Researcher: How can a nanobody grip a surface where greasy side chains lie among charged ones, without stranding a charge away from water? The target is a Death-on-curing family protein from Chroococcaceae.

Target sequence: MNIEWLSLDDVILMHDDQIRLYGGSAGVRDCGGLEATINRPQALKYYQPETSVFQLAACYATLAKAHCFVDGNKRTAAEVALVFLYLNGYRSKIEEVDLVEIFVEFVIGNITEEELAFIFEKNCVDLT

Starting nanobody: QVQLQESGGGLVQPGGSLRLSCAASGRIFSSNPMSWFRQAPGKEREFVATAMSIKSKTFYADSVQGRFTVSRDNAKNTVYLQMNSLKPEDTAVYYCAIEFILRGSYESLYWGQGTQVTVSS

The predicted pose of the binder on its target:
Amino acid sequence: MNIEWLSLDDVILMHDDQIRLYGGSAGVRDCGGLEATINRPQALKYYQPETSVFQLAACYATLAKAHCFVDGNKRTAAEVALVFLYLNGYRSKIEEVDLVEIFVEFVIGNITEEELAFIFEKNCVDLT
Amino acid sequence: QVQLQESGGGLVQPGGSLRLSCAASGRIFSSNPMSWFRQAPGKEREFVATAMSIKSKTFYADSVQGRFTVSRDNAKNTVYLQMNSLKPEDTAVYYCAIEFILRGSYESLYWGQGTQVTVSS
């Protein structure tokens, strides 16, 4: 199956949407870090071909921890992860309030990247 | 709040064509999928097609693949469904929906009022 990957431009567009909806300061604090973070999922799949779309979504979610944007890092990371899943055929069932808590716990290290992938796997349904 | 208004339904002969439109008011983002569903009398509402602005991704139900084309004009916050080669079994109320992916499955779809499509043989 071919994976629909998100580009740097896609992620910046999603961040702009989050700032427009919820406010905060626009801008990228760390362009190199942002690009490196966005490229990690493809590298992961290349070196570990059995990596699931849920593991790849959790890899994108590490945007929440990278502090690449001035504002909106957690919310942008959540959107990026869930949009990636949707593009690849999965709808998240995670309620918004639970998603916020999950991403807070992820950022502070109480949920690992592996545990986040498992949460996505257990809480997504096929689109079709 | 987002509000959806469908238009373009009507009566058409088998083999004919119709173009449905759905205009959204409110805040619509490229990450919000816009979809068409349909419901025939006595049946469950079923998926027809989805358009995303991001990656220009589209999805189709098998029953309409090759006959229907979904498209989207983000400047107008409008999704279209071009329906060609219509068959009597396409008769249904067609609903526009927008999905707020971050809201979860129970509240993620926001529905329009529907527009009737009738294909008479």

Modeller: Every structure and binding outcome here is computed, not measured. Numbering runs sequentially along each chain, not by an antibody scheme. Each mutant is built on the running best and compared with it.

Researcher: Is the interaction likely to be reinforced by I54→N, in CDR2?

Modeller: No, likely badly undermined. Isoleucine packs against target D10, M14 and V83, whereas asparagine only grazes D10, and the pose shifts. A polar amide probably suits this largely greasy patch poorly.

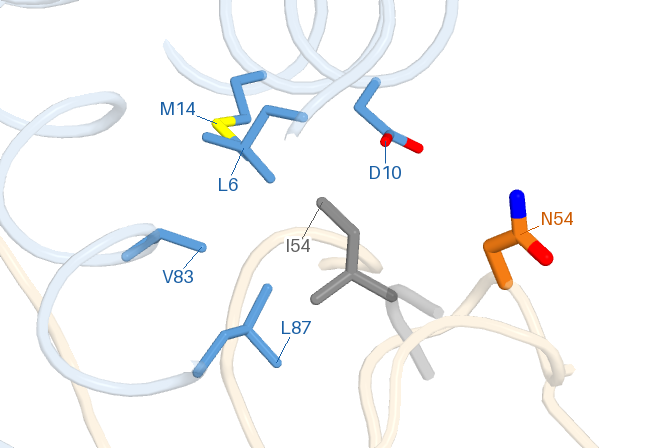
I54→N near target D10, M14 and V83, with the old side chain gray, the new orange and target residues blue. Only one of the repeated predictions is pictured each time, with dashes for its possible hydrogen bonds; the text follows the consensus of the predictions, so the two can differ.

Researcher: Evaluate E99→L, in CDR3: better binder, worse, or equivalent?

Modeller: Worse, by prediction. Glutamate hydrogen-bonds to target Y86 and forms a salt bridge with R91. Leucine still touches both but can make neither bond, so packing alone seems insufficient.

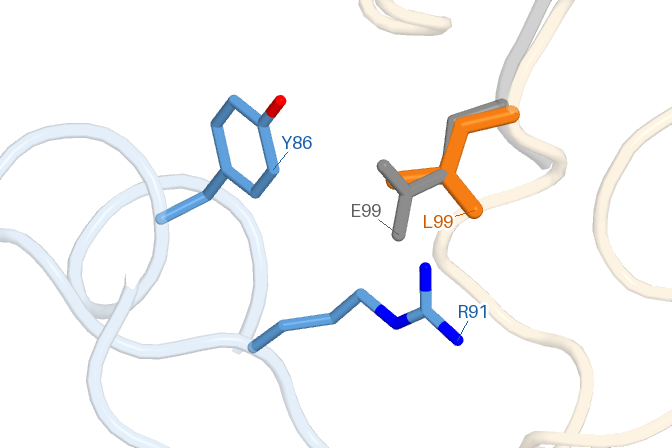
E99→L beside target Y86 and R91.

Researcher: After K55→S, in CDR2, does the nanobody bind more or less avidly?

Modeller: Apparently neither; predicted binding looks unchanged, so K55 stays. Serine keeps contact with target L87 but loses the D10 salt bridge and the hydrogen bond to W5's backbone. Those bonds may add little, since water competes for such partners.

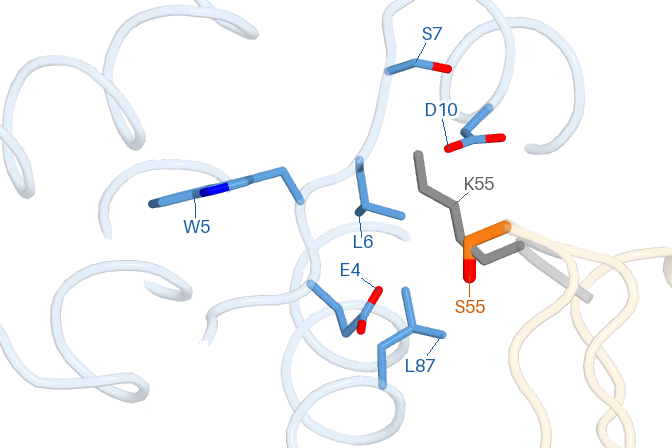
K55→S near target W5, D10 and L87.

Researcher: Is E99→N likely to reinforce the interaction?

Modeller: No, likely to undermine it. Asparagine is polar but shorter and neutral, and hardly reaches target Y86 and R91. Together with the leucine result, this suggests that glutamate's reach and charge matter.

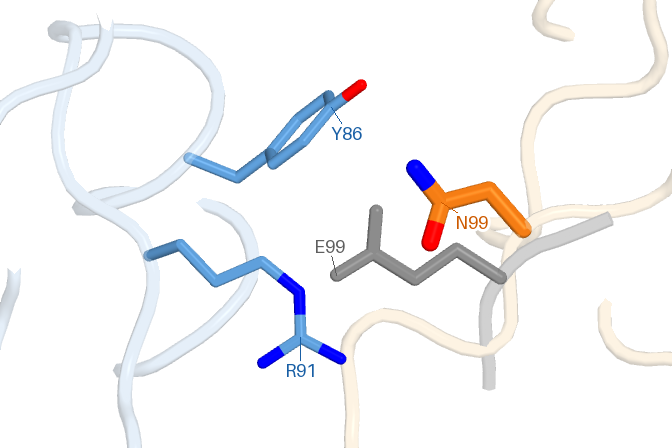
E99→N beside target Y86 and R91.

Researcher: How does F59→P, at the CDR2 edge, rate?

Modeller: A worse binder in the model. Phenylalanine lies against target Y86 and L127, while proline touches L87 and G89 instead. Binder E99 also loses its hydrogen bond to Y86, so the disturbance appears to spread.

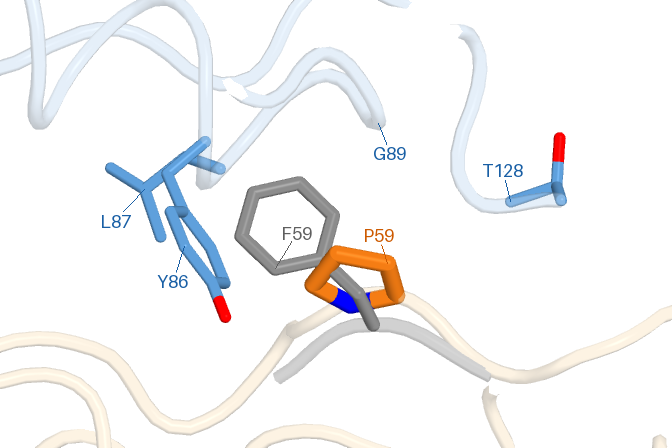
F59→P near target Y86, L87 and G89, with the old binder laid onto the new pose.

Researcher: More or less avid after F59→V?

Modeller: Less, the prediction suggests. Valine keeps target L127 but loses Y86. It is hydrophobic, yet probably too small to replace a broad ring.

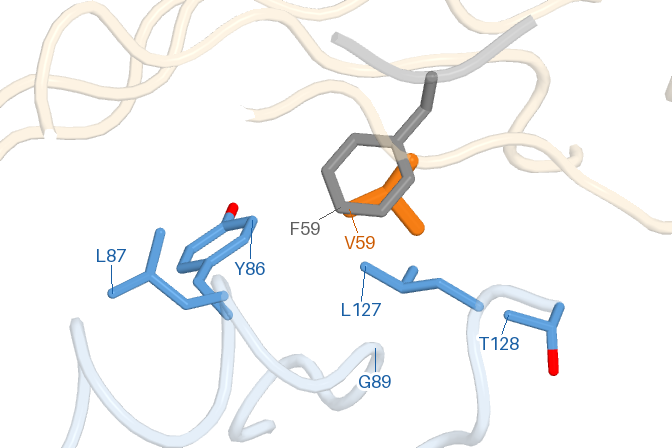
F59→V near target Y86 and L127.

Researcher: Does Y106→E, in CDR3, stand to reinforce the interaction?

Modeller: Yes, likely reinforced, and it joins the running best. Tyrosine only brushes target E95, and glutamate makes no lasting contact, so the contacts don't explain the gain.

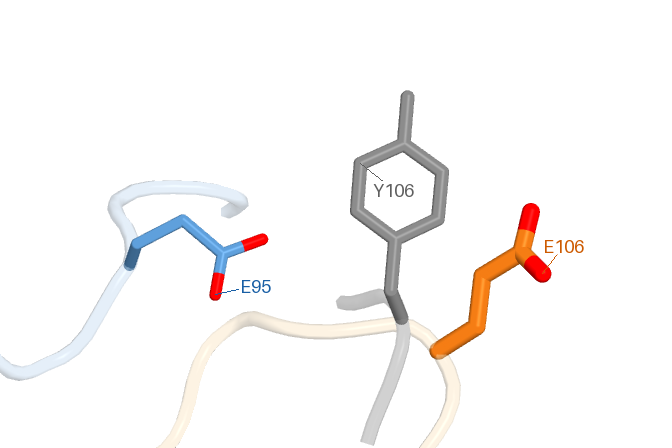
Y106→E near target E95.

Researcher: Evaluate F29→L/S105→G, in CDR1 and CDR3.

Modeller: A better binder, as computed, and both carry forward. Leucine keeps phenylalanine's packing on target D17 and L21 but drops R20. Where serine skimmed target E95, glycine hydrogen-bonds through its backbone to R91. Flexibility may permit that, though this mutant cannot apportion credit.

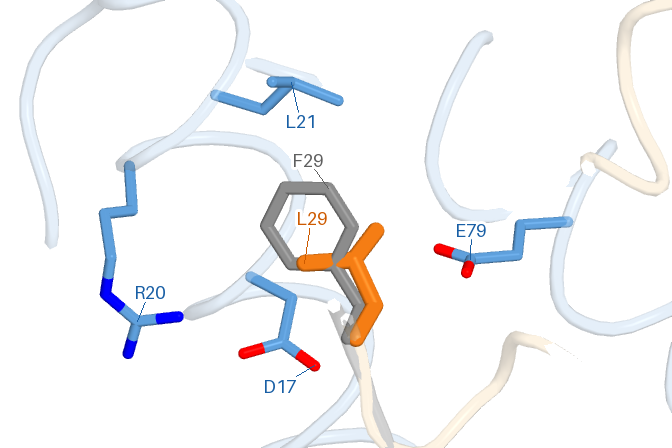
F29→L near target D17, R20 and L21.

Researcher: Is binding more or less avid after T50→M/K55→N, both in CDR2?

Modeller: Less avid, it seems from the model. Methionine largely loses threonine's contact with target Y86. Asparagine keeps the W5 backbone bond and L87 contact but loses E4 and the D10 salt bridge. Serine at 55 was tolerated earlier, which casts suspicion on methionine without isolating it.

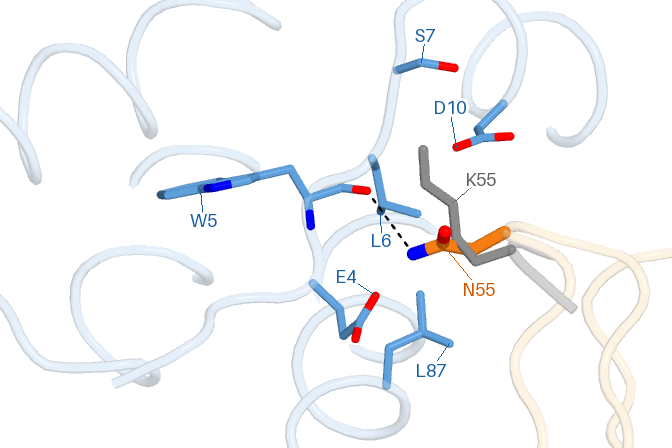
K55→N near target E4, W5, D10 and L87.

Researcher: Would F59→L/L109→I reinforce the interaction?

Modeller: No, it is likely much weakened. In the running best, F59 spans target Y86, L87, G89 and L127; leucine retains only Y86. At 109, in CDR3, either residue just grazes target R91. Losing the ring is the likelier cause, given the other changes at 59.

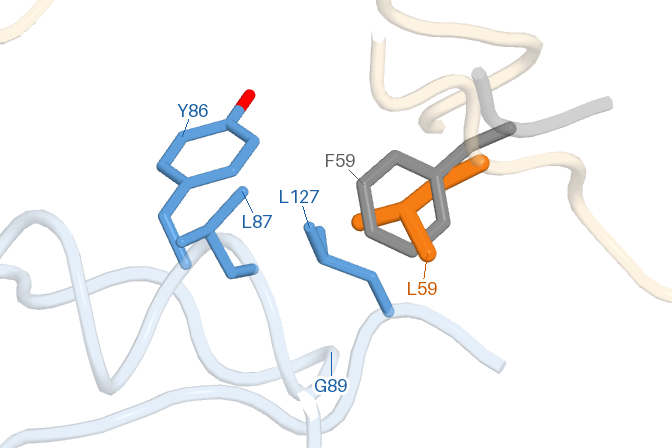
F59→L near target Y86, L87, G89 and L127.

Researcher: Better, worse or equivalent for G105→V?

Modeller: Predicted worse. Valine packs against target R91 and K93 but loses the backbone bond to R91, and binder R103 loses its backbone pairing with target E96. A branched residue may restrict the loop's shape.

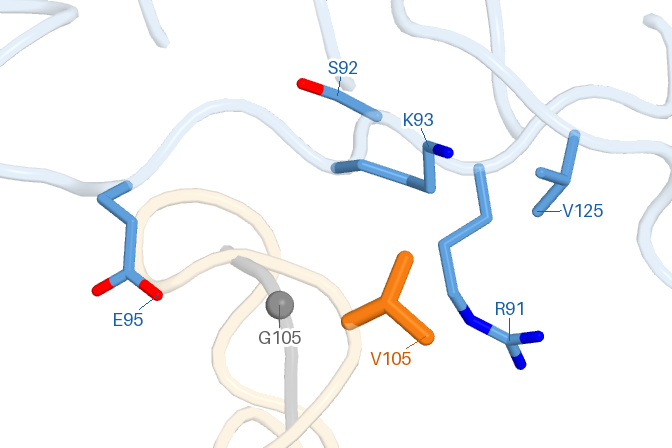
G105→V near target R91 and K93.

Researcher: What happens to avidity after I54→D/I101→M?

Modeller: It falls sharply in the prediction. Aspartate gives up isoleucine's contact with target M14 and finds no stable partner. Methionine, in CDR3, keeps isoleucine's contacts with target L82, V83 and Y86. The changes aren't separated, but a second polar residue at 54 is the natural suspect.

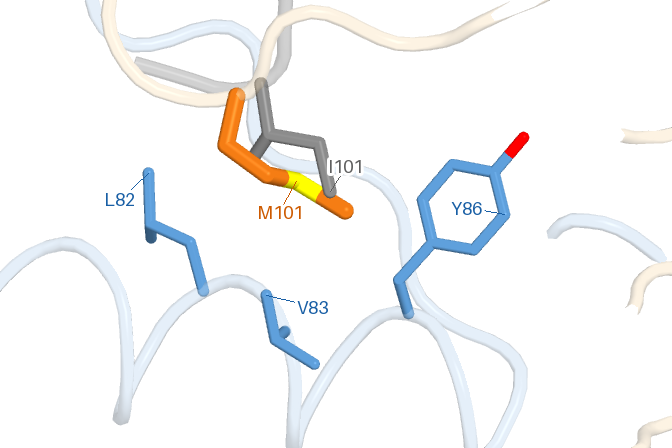
I101→M against target L82, V83 and Y86.

Researcher: Is M52→I/L109→A likely to reinforce the interaction?

Modeller: No, likely left as is, and neither is kept. Isoleucine, in CDR2, holds target L87 but loses methionine's Y86 contact, while alanine gives up a marginal touch on R91. A new hydrogen bond from binder T50 to Y86 may compensate.

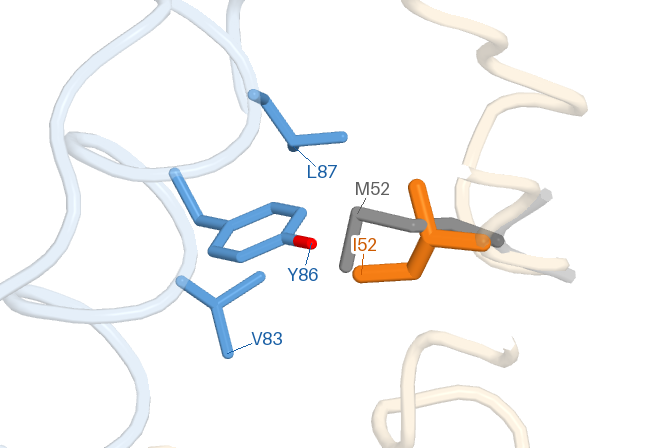
M52→I near target Y86 and L87.

Researcher: Evaluate S31→D, in CDR1.

Modeller: A better binder by prediction, and the new running best. Serine touches target M14 and hydrogen-bonds to E79; aspartate packs against M14, E79 and V83. Extra packing might help, but two acids side by side should repel, so the contacts explain this poorly.

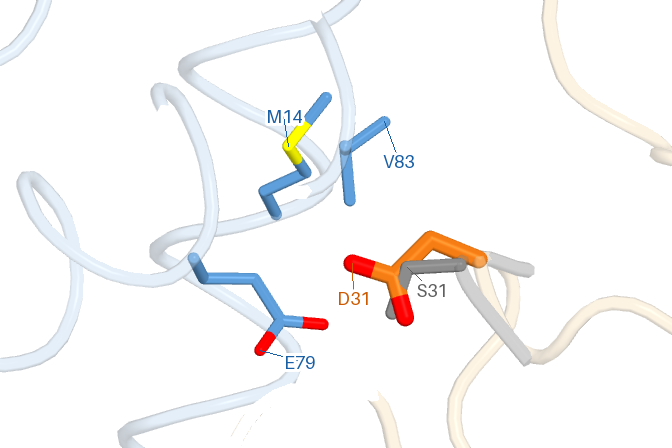
S31→D near target M14, E79 and V83.

Researcher: After G105→S, is binding more or less avid?

Modeller: Much less avid, as modelled. Restored serine only brushes target K93 and E95, and both the backbone bond at 105 and binder S108's bond to target R91 disappear. This suggests glycine contributed to the earlier paired gain.

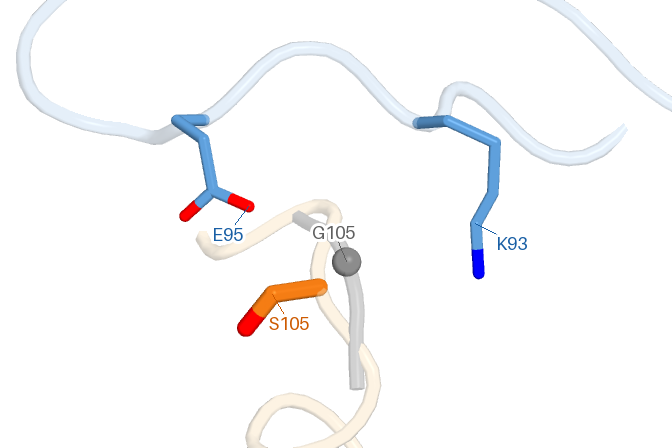
G105→S near target K93 and E95.

Researcher: Is the interaction likely to be reinforced by I101→V?

Modeller: Yes, likely reinforced, and it is kept. Valine retains target L82 and Y86 but releases V83. Meanwhile binder I54 trades target M14 for L6, and binder K57 gains a salt bridge with target E4. The smaller side chain may let the loops settle differently.

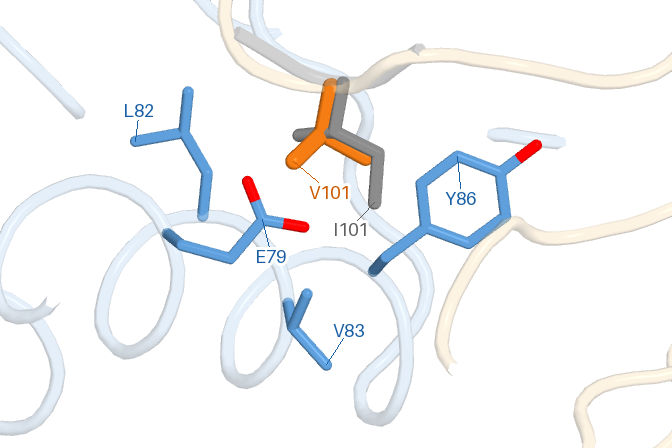
I101→V near target L82, V83 and Y86.

Researcher: And P33→D, in CDR1: better, worse or equivalent?

Modeller: Predicted far worse. Proline rests against target Y86, and with aspartate no reliable pose emerges. Replacing a rigid nonpolar ring with a charge plausibly disrupts both loop shape and packing.

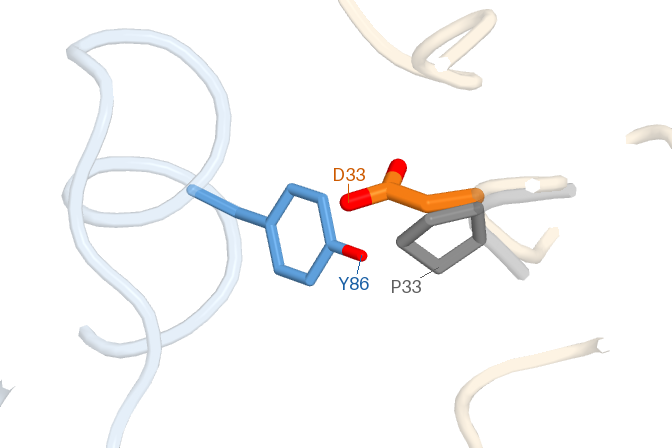
P33→D beside target Y86, with the mutant laid onto the earlier design's pose.

Researcher: Which design is best overall?

Modeller: The one carrying F29→L/S31→D/I101→V/S105→G/Y106→E. Its modelled interface is confident, and it is predicted to bind far better than the start.

Final nanobody: QVQLQESGGGLVQPGGSLRLSCAASGRILSDNPMSWFRQAPGKEREFVATAMSIKSKTFYADSVQGRFTVSRDNAKNTVYLQMNSLKPEDTAVYYCAIEFVLRGGEESLYWGQGTQVTVSS

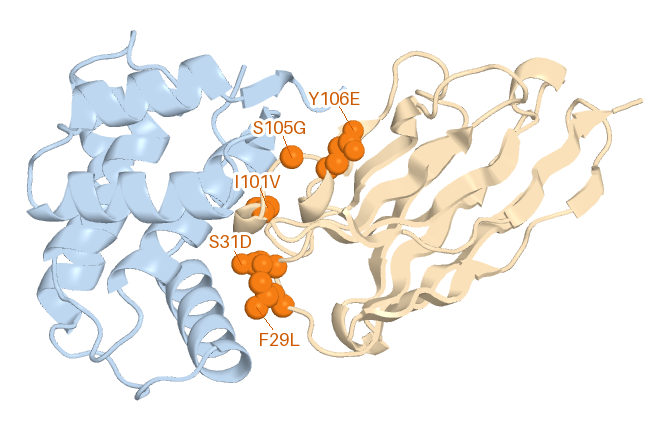
The whole final complex, with the target pale blue, the binder pale orange and side chains that differ from the start as orange spheres.

Researcher: So what does this target want from a binder?

Modeller: The predictions favor nonpolar cover over target L82, Y86 and L87 and their neighbors: proline at binder position 33, a hydrophobic residue at 54, an aromatic ring at 59 and compact valine at 101. They favor glutamate at 99, bonding to target Y86 and R91, and glycine at 105, whose backbone also meets R91. Acids at 31 and 106 are preferred for unclear reasons, while the lysine at 55 looks dispensable. They weigh against polar residues at 54, aspartate at 33, smaller side chains at 59, neutral replacements at 99 and anything larger than glycine at 105.